Reshaping an antibody interface against CloN5

The target is the actinomycete clorobiocin biosynthesis protein CloN5: MIDEYRSELVKFVGEEFLSESERADLDAETPLLEAGILDSLRVAVLLNFIREELGVNVPLARLDMRNFADIATLAAMLADLAPVRSGGAA

The starting antibody Fv has these heavy and light chains: VH: QVQLVQSGAEVKKPGASVKVSCKASGYTSTLATNHWVRQAPGQGLEWMGRIIPRGGVAKYAPRLQDRVTMTRDTSTSTVYMELSSLRSEDTAVYYCASSGGGLMYWGQGTTVTVSS VL: DVVMTQSPLSLPVTLGQPASISCKSSQSLVYSDGDYYFNWFQQRPGQSPRRLIYQISKRSPGVPDRFSGSGSGTDFTLKISRVEAEDVGVYYCLQKVDYLQLFGQGTRLEIK

Backbone model:
């Protein structure tokens, strides 16, 4: 589950926020805030993707910018918050 | 193929400064994170800090943060590490490393010798 | 502050035999800050370091599958299933905490 979140987030951030030439260097450890990839507007765009495509609602208490520092941290938060929709059973 | 080529060996006196360069070839992105790691003779690896060329933002190890400065020149794909107020214990091989896209590359190392 | 402690510091191994290297952190490494950012590095004699393992257990490109990483929390392990002559060198664990990169002290692997 957390690997799925990381993969989906890398894809979305790369496609929506980066030029094609930059995408190859994006990974889950890329410092999104420090590199200027995320700002308050783009966090809102990202939260909408997370809700609509990943099925996770991020509560207001978790909207600490430290949780958006990189994709690995963000994916860990999503895995902690995730509902039971992805139970993994056959 | 990504290559990191560092500037040549330096001999310095205590109290001087040294600036080591690290030039990347084989990719054009400024998104990769550039680290500096040093290794004193016979010792382990010590992380010094890192810079993200896209934003120019640097973060340093607390032990060194009063003496180290990291900068970049994105037009030449080069990052720099400058260490001031040198002491004999700063004698080490200084490595640059670049990470991004799940990959990591290391420079060849730059020997800095601080002696009176 | 967090300290990464490796054991053993010296590891003589017979060719073809397994080897195991431990790395322990001085405090629990919750994933949001810790487990994802755990790495193993190899430094062969006279060479620059290279990353062997990232994200606890993922091998970097070109790393043989005889290398494996595992662990969680405070305890992490690098295993080499069958040691080869080219594996001689020093192995370092690395933990990222916030922006800090914290190396273990190294484990010297030698062929006896």
């Amino acid at each position: 589950m957390i690997d799925e979140y990381r993969s989906e987030l890398v894809k979305f951030v790369g496609e929506e926020f980066l030029s094609e030439s930059e995408r190859a260097d994006l990974d889950a450890e890329t410092p999104l805030l420090e590199a200027g990839i995320l700002d308050s507007l783009r966090v809102a765009v990202l939260l909408n993707f997370i809700r609509e495509e990943l099925g996770v609602n991020v509560p207001l208490a978790r909207l600490d910018m430290r949780n958006f520092a990189d994709i690995a941290t963000l994916a860990a938060m999503l895995a902690d918050l995730a509902p039971v929709r992805s139970g993994g059973a056959a | 193929q990504v290559q990191l080529v560092q500037s040549g060996a330096e001999v310095k006196k205590p109290g001087a400064s040294v600036k080591v360069s690290c030039k990347a070839s084989g990719y054009t992105s400024t998104l990769a994170t550039n680290h500096w790691v040093r290794q004193a003779p016979g010792q382990g690896l010590e992380w010094m800090g890192r810079i993200i060329p896209r934003g120019g933002v640097a973060k340093y190890a607390p032990r060194l943060q009063d003496r180290v400065t990291m900068t970049r020149d994105t037009s030449t794909s080069t990052v720099y590490m400058e260490l001031s107020s040198l002491r004999s214990e700063d004698t080490a091989v200084y490595y640059c490393a670049s990470s991004g896209g799940g990959l990591m590359y290391w420079g060849q190392g730059t020997t800095v010798t601080v002696s009176s | 502050d967090v300290v990464m402690t490796q054991s053993p510091l010296s590891l003589p191994v017979t060719l073809g035999q397994p080897a195991s290297i431990s790395c322990k952190s001085s405090q629990s490494l919750v994933y949001s800050d810790g487990d994802y950012y755990f790495n193993w590095f190899q430094q062969r004699p006279g060479q620059s370091p290279r990353r062997l393992i990232y994200q606890i257990s993922k091998r970097s490109p070109g790393v043989p599958d005889r290398f494996s990483g595992s662990g969680s929390g405070t305890d992490f392990t690098l295993k080499i299933s069958r040691v080869e002559a080219e594996d001689v060198g020093v192995y370092y664990c690395l933990q990222k905490v916030d922006y800090l990169q914290l190396f273990g002290q190294g484990t010297r692997l030698e062929i006896k």

The site is rich in acids, including target Glu22, Asp25, Asp27, Glu29, Glu34 and Asp70, with nonpolar Leu18, Leu26, Pro31, Ala35 and Ile37 among them. All structures and binding verdicts here come from computation, not experiment. Numbering is sequential along each chain rather than by an antibody scheme. Antibody residues are marked heavy or light, and unmarked ones are the target's. Each round modifies the reference, the best design so far, and is compared with it.

What does heavy Leu31→Gln do, given that the leucine rests against target Leu18, Asp25, Leu26, Thr30 and Ile37? It is predicted to impair binding severely, and no reliable pose emerges. A polar amide probably suits this partly greasy patch poorly.

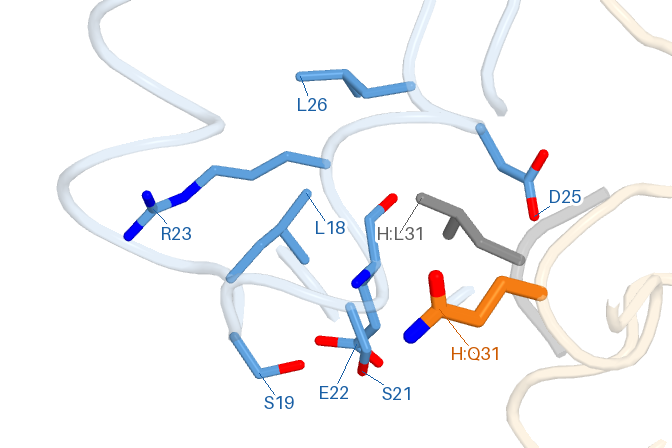
Heavy Leu31→Gln is overlaid on the reference pose near target Leu18, Asp25 and Leu26, with the old side chain gray, the new orange and target residues blue. In every panel, a dashed line is a polar contact in that particular model; the description keeps to bonds found in a majority of the models.

How does heavy Tyr27→Asn/Gly100→Asn/Gly101→Asn fare? The first two residues graze Asp25, while heavy Gly101 hydrogen-bonds through its backbone to Asp25 and Asp27. The variant ranks worse. Those bonds vanish, as does the one from heavy Gly102 to Asp27. Added side chains may keep this CDR-H3 stretch from lying close.

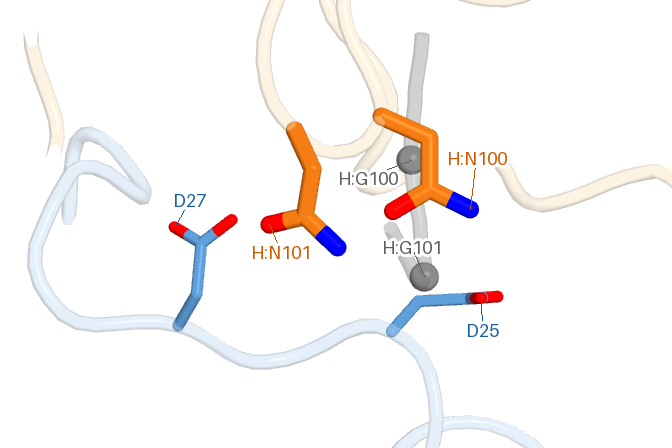
Heavy Gly100→Asn/Gly101→Asn appears beside target Asp25 and Asp27, with the old binder overlaid on the new pose.

What about heavy Thr30→Ser/Gly55→Asn, where the threonine has no lasting contact and the glycine brushes Glu34? The pair is predicted to improve binding and becomes the reference. Heavy Ser30 hydrogen-bonds to Asp25, while heavy Asn55 bonds to the backbone of Glu34 and Ala35. Either could be responsible, since both find polar partners.

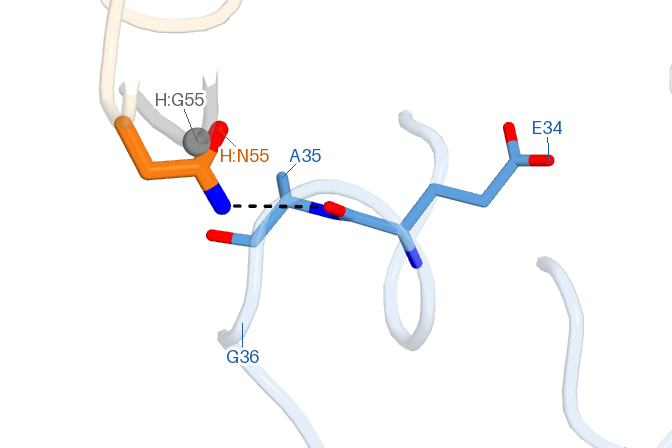
Heavy Gly55→Asn is shown with target Glu34, Ala35 and Gly36.

Does light Tyr31→Met/Lys58→Arg matter, when the tyrosine makes no consistent contact and the lysine sits near the like-charged Arg6? The ranking is essentially unchanged, so the reference stays. Light Arg58 gains a salt bridge to Asp3 but remains near Arg6, so attraction and repulsion may offset each other. Light Met31 only skims Asn67.

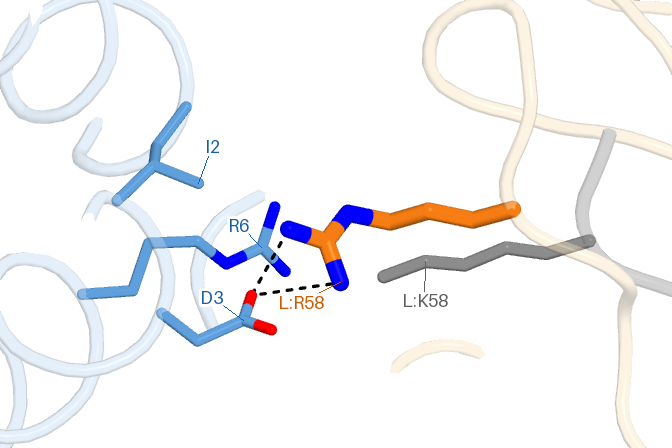
Light Lys58→Arg is shown with target Ile2, Asp3 and Arg6.

What follows from heavy Ser30→Thr/Ile52→Ala/Asn55→Gly/light Val30→Leu? This undoes the hydrogen-bonding pair just adopted, shortens an isoleucine lying against Pro31, Glu34 and Ala35, and alters a noncontacting valine. It is predicted to destabilize the complex greatly. The pair's bonds disappear and heavy Ala52 reaches only Glu34, so lost bonding and lost packing may both contribute.

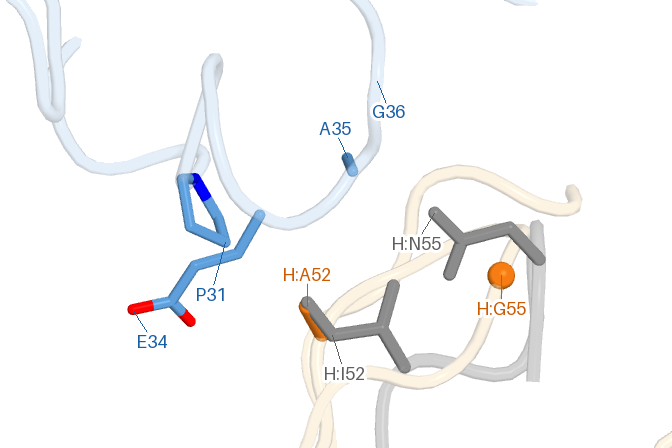
Heavy Ile52→Ala/Asn55→Gly is shown with target Pro31, Glu34 and Ala35.

How does heavy Ser29→Tyr/light Tyr37→Asn compare? The serine sits against Asp25, and the tyrosine hydrogen-bonds to Asp70 and Thr73. The result is far inferior by the score. Light Asn37 loses both partners, plausibly because it is too short, while heavy Tyr29 hardly reaches Asp25. The two effects cannot be separated.

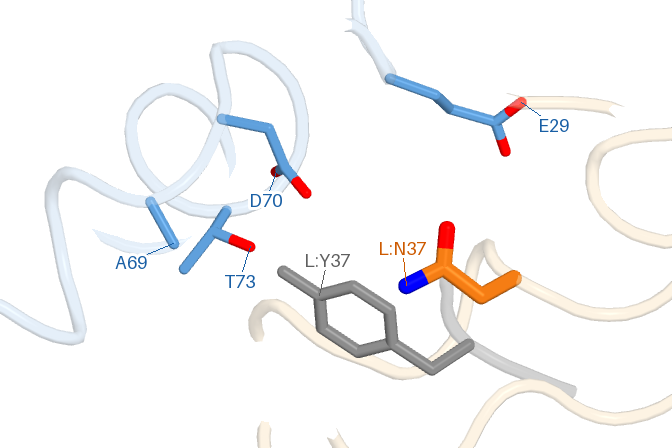
Light Tyr37→Asn is shown with target Glu29, Asp70 and Thr73.

What does heavy Ile52→Ala do alone, at the contact with Pro31, Glu34 and Ala35? It is predicted to diminish binding sharply, leaving no dependable pose. A methyl group seems too small to cover this surface, and this replacement could by itself explain the earlier drop that included it.

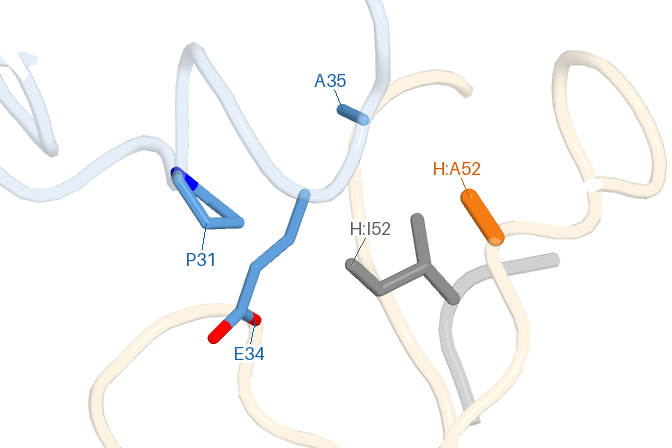
Heavy Ile52→Ala is shown with target Pro31, Glu34 and Ala35.

What comes of heavy Val57→His/light Tyr31→Gln, replacing a valine that grazes Glu34 and a tyrosine without a stable partner? Predicted binding stays about level, and the reference is kept. Heavy His57 leans on Glu34 and light Gln31 finds no partner, suggesting tolerant, peripheral positions.

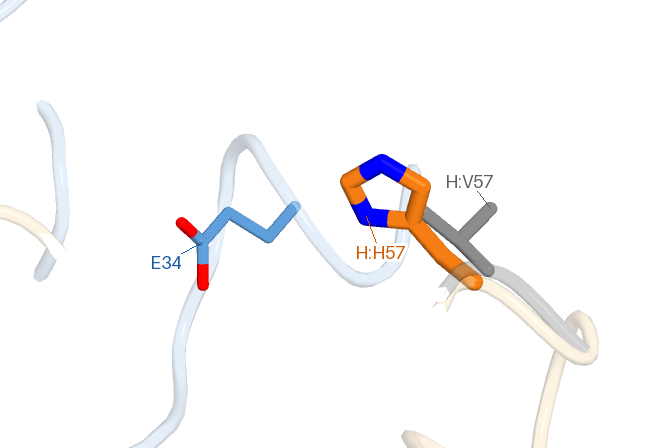
Heavy Val57→His is shown beside target Glu34.

How does heavy Ser29→Thr/Leu31→Glu/Gly100→Arg/light Tyr99→Ile perform? The serine meets Asp25, the leucine lies against Glu22, Asp25, Leu26 and Thr30, and the glycine and tyrosine brush Asp27 and Glu34 respectively. It ranks far worse, with no trustworthy pose. Placing a glutamate among target acids is a likely cause, though it is not isolated.

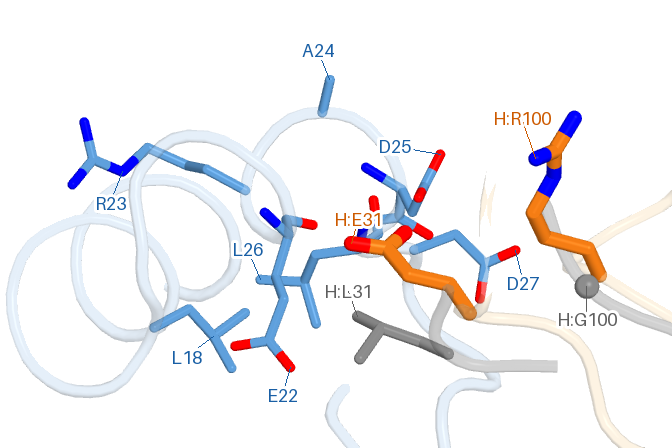
Heavy Leu31→Glu/Gly100→Arg is overlaid on the reference pose near target Glu22, Asp25 and Asp27.

What happens with heavy Ser29→Tyr/Thr33→Tyr/Ile52→Tyr/Val57→Tyr, across the contacts with Asp25, Pro31, Glu34 and Ala35? These replacements are predicted to impair binding drastically, and the complex cannot be placed with confidence. So many large rings probably crowd a surface previously met by compact side chains.

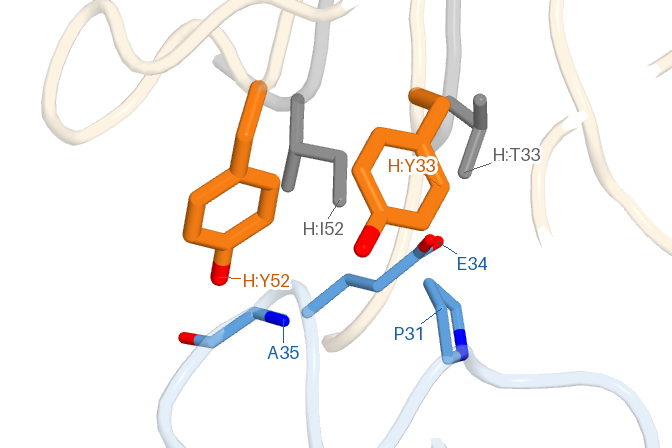
Heavy Thr33→Tyr/Ile52→Tyr is overlaid on the reference pose near target Pro31, Glu34 and Ala35.

And heavy Tyr27→His/Ile52→Phe/light Tyr31→Phe? In this reference heavy Tyr27 hydrogen-bonds to Asp25, the isoleucine spans Pro31, Glu34 and Ala35, and light Tyr31 is unengaged. The variant is much inferior by the score. Heavy Phe52 keeps only Pro31, heavy His27 and Ser30 lose their bonds to Asp25, and light Phe31 skims Ala76. A poorly fitting ring at heavy 52 may be part of the cause.

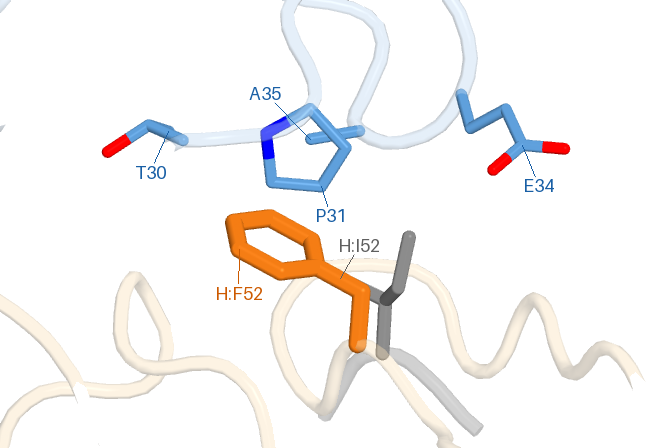
Heavy Ile52→Phe is shown with target Pro31, Glu34 and Ala35.

What does heavy Leu31→Lys do where the leucine meets Glu22, Asp25, Leu26 and Thr30? It is predicted to diminish binding. The lysine retains only Asp25 and forms no salt bridge. Together with the glutamine result, this suggests that the position needs nonpolar packing, despite the surrounding acids.

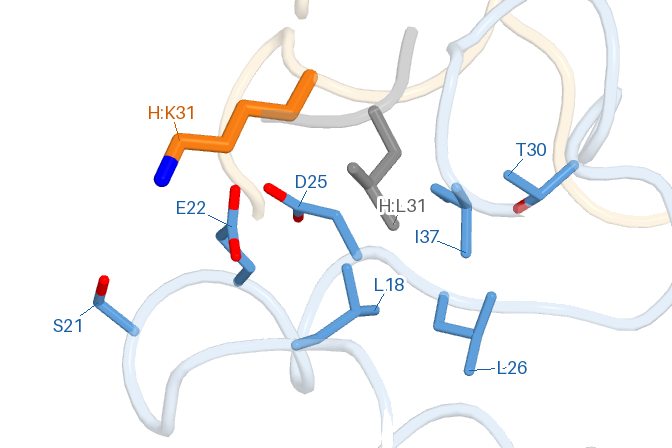
Heavy Leu31→Lys is shown with target Glu22, Asp25, Leu26 and Thr30.

How does heavy Ile52→Leu fare against the same Pro31, Glu34 and Ala35 surface? It is predicted to stabilize the complex and is carried forward. Leucine keeps those partners, heavy Lys59 gains a salt bridge to Glu34, and the bonding to Asp25 shifts from heavy Tyr27 and Ser30 to heavy Ser29. Equal bulk with different branching may seat the loop better.

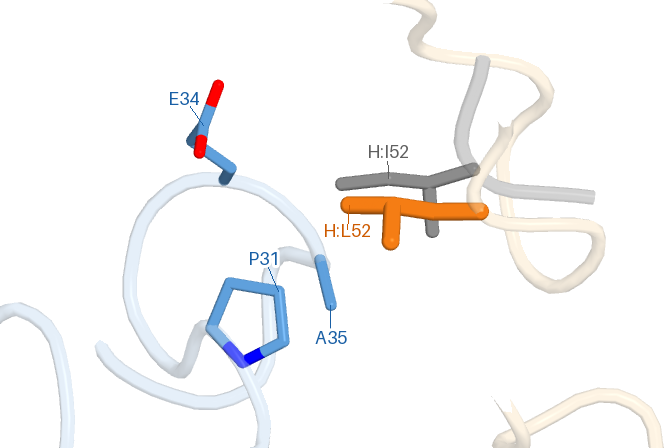
Heavy Ile52→Leu is shown with target Pro31, Glu34 and Ala35.

What results from heavy Ser99→Lys/Gly100→Ala/Leu103→Gln/light Lys96→Arg? The serine and leucine lack regular contacts, the glycine brushes Asp25 and Asp27, and the lysine only grazes Glu29 and Asp70. The set is predicted to boost binding and becomes the reference. Heavy Lys99 forms salt bridges with Asp27 and Glu29, and light Arg96 with Glu29 and Asp70. Heavy Ala100 rests on Asp25, while heavy Gln103 stays unengaged. Charge pairing probably helps, though no single replacement can take the credit.

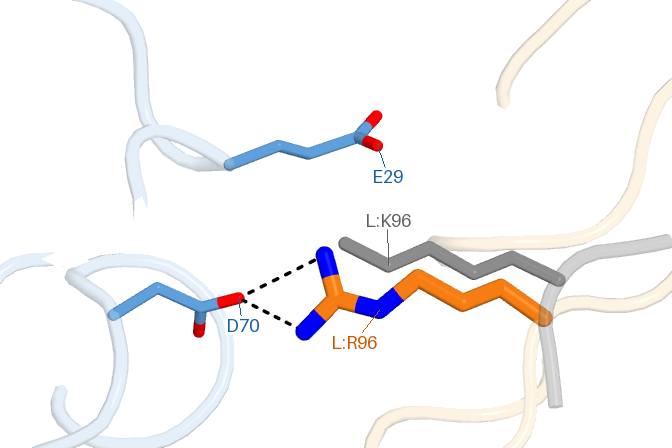
Light Lys96→Arg is shown with target Glu29 and Asp70.

Does heavy Thr28→Tyr change anything, given the threonine's faint contact with Asp25? It ranks about the same and is not kept. The ring makes no lasting contact, so its bulk apparently goes unused.

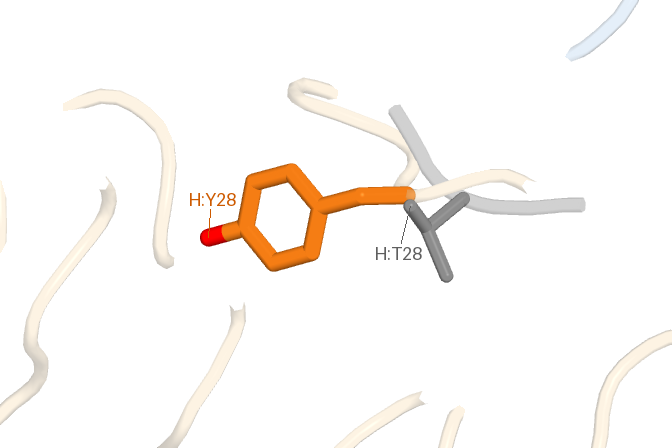
Heavy Thr28→Tyr is shown, with no target residue near enough to draw.

What about heavy Thr33→Val/Pro53→Leu/light Ile56→Val, where only the threonine touches the target, lightly, at Pro31? This version is superior by the score and takes over as the reference. Heavy Val33 settles against Pro31, and heavy Arg54 gains contact with Ile37. Exchanging a hydroxyl for a methyl plausibly suits the proline ring, although the other replacements, still out of contact, could act indirectly.

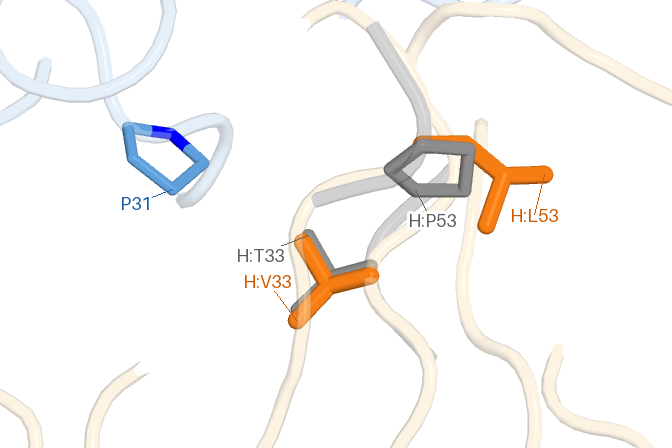
Heavy Thr33→Val/Pro53→Leu is shown with target Pro31.

How does heavy Leu52→Asn/Gly101→Arg/light Arg96→Lys compare? The leucine covers Pro31, Glu34 and Ala35, the glycine's backbone bonds to Asp25 and Asp27, and the arginine pairs with Glu29 and Asp70. It is predicted to destabilize the complex markedly. Heavy Asn52 bonds to Glu34 but leaves Pro31, heavy Arg101 trades the backbone bond to Asp25 for a salt bridge, and light Lys96 loses Glu29. The new polar contacts apparently cannot repay these losses.

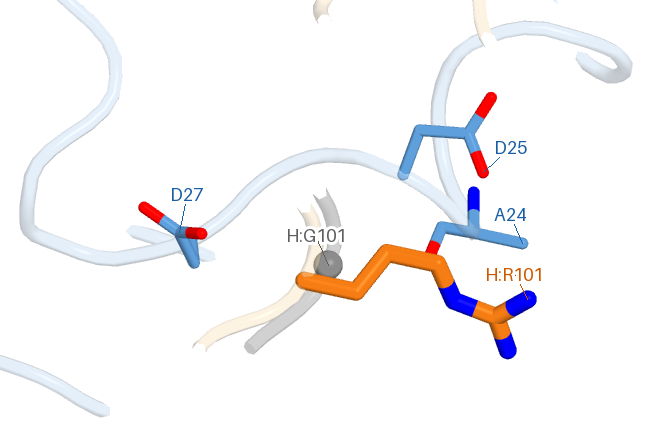
Heavy Gly101→Arg is shown with target Ala24, Asp25 and Asp27.

What does heavy Val57→His/Lys59→Met/Gly101→Asn/light Asp33→Trp do? The valine grazes Glu34, the lysine pairs with it, the glycine bonds to Asp25 and Asp27, and the aspartate pairs with Arg6. The variant ranks worse. Heavy His57 meets Glu34 and light Trp33 lies against Thr73 and Ala76, but the old salt bridges and backbone bonds are gone, which probably outweighs the added packing.

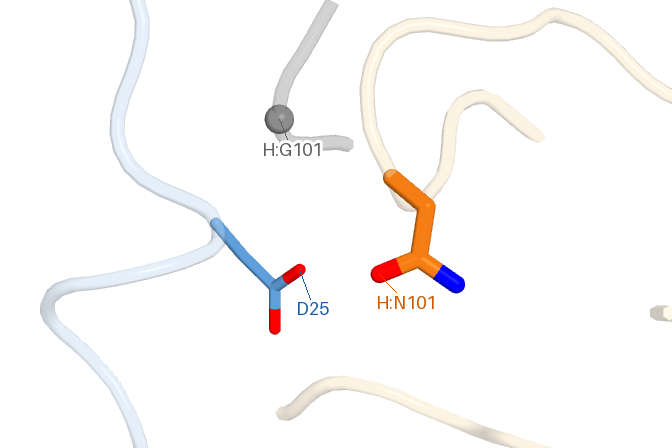
Heavy Gly101→Asn appears beside target Asp25, with the old binder overlaid on the new pose.

The best design carries heavy Thr30→Ser/Thr33→Val/Ile52→Leu/Pro53→Leu/Gly55→Asn/Ser99→Lys/Gly100→Ala/Leu103→Gln and light Ile56→Val/Lys96→Arg. It ranks far better than the start and has a confidently modelled interface.

Its sequences are: VH: QVQLVQSGAEVKKPGASVKVSCKASGYTSSLAVNHWVRQAPGQGLEWMGRILLRNGVAKYAPRLQDRVTMTRDTSTSTVYMELSSLRSEDTAVYYCASKAGGQMYWGQGTTVTVSS VL: DVVMTQSPLSLPVTLGQPASISCKSSQSLVYSDGDYYFNWFQQRPGQSPRRLIYQVSKRSPGVPDRFSGSGSGTDFTLKISRVEAEDVGVYYCLQRVDYLQLFGQGTRLEIK

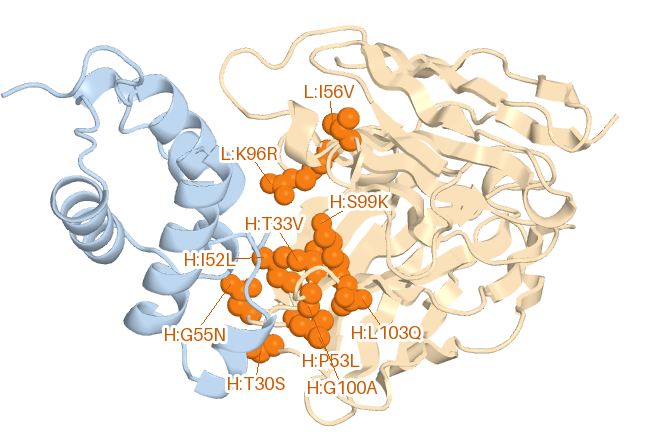
The whole final complex has the target in pale blue, the binder in pale orange and the changed side chains as orange spheres.

The predictions favor a binder that combines fitted aliphatic contacts with positive charges aimed at the target's acids. The clearest preferences are leucine at heavy 31, against Leu18 and Leu26, and leucine at heavy 52, over Pro31 and Ala35. Grouped replacements also support heavy Val33 beside Pro31, heavy Asn55 at the backbone of Glu34 and Ala35, and heavy Lys99 and light Arg96 facing Glu29 and Asp70. Heavy Arg50 and Lys59 pair with Glu34, and heavy Arg54 with Glu22. Heavy Gly101 and Gly102 supply backbone bonds around Asp25 and Asp27, while light Tyr37 reaches Asp70 and Thr73.

The predictions disfavor polar or charged side chains at heavy 31 and alanine at heavy 52. Less certainly, because other replacements came along, they disfavor rings or asparagine at heavy 52, larger residues at heavy 101 and a shortened light 37. Heavy 28, heavy 57 and light 31 appear to tolerate change but offer little gain.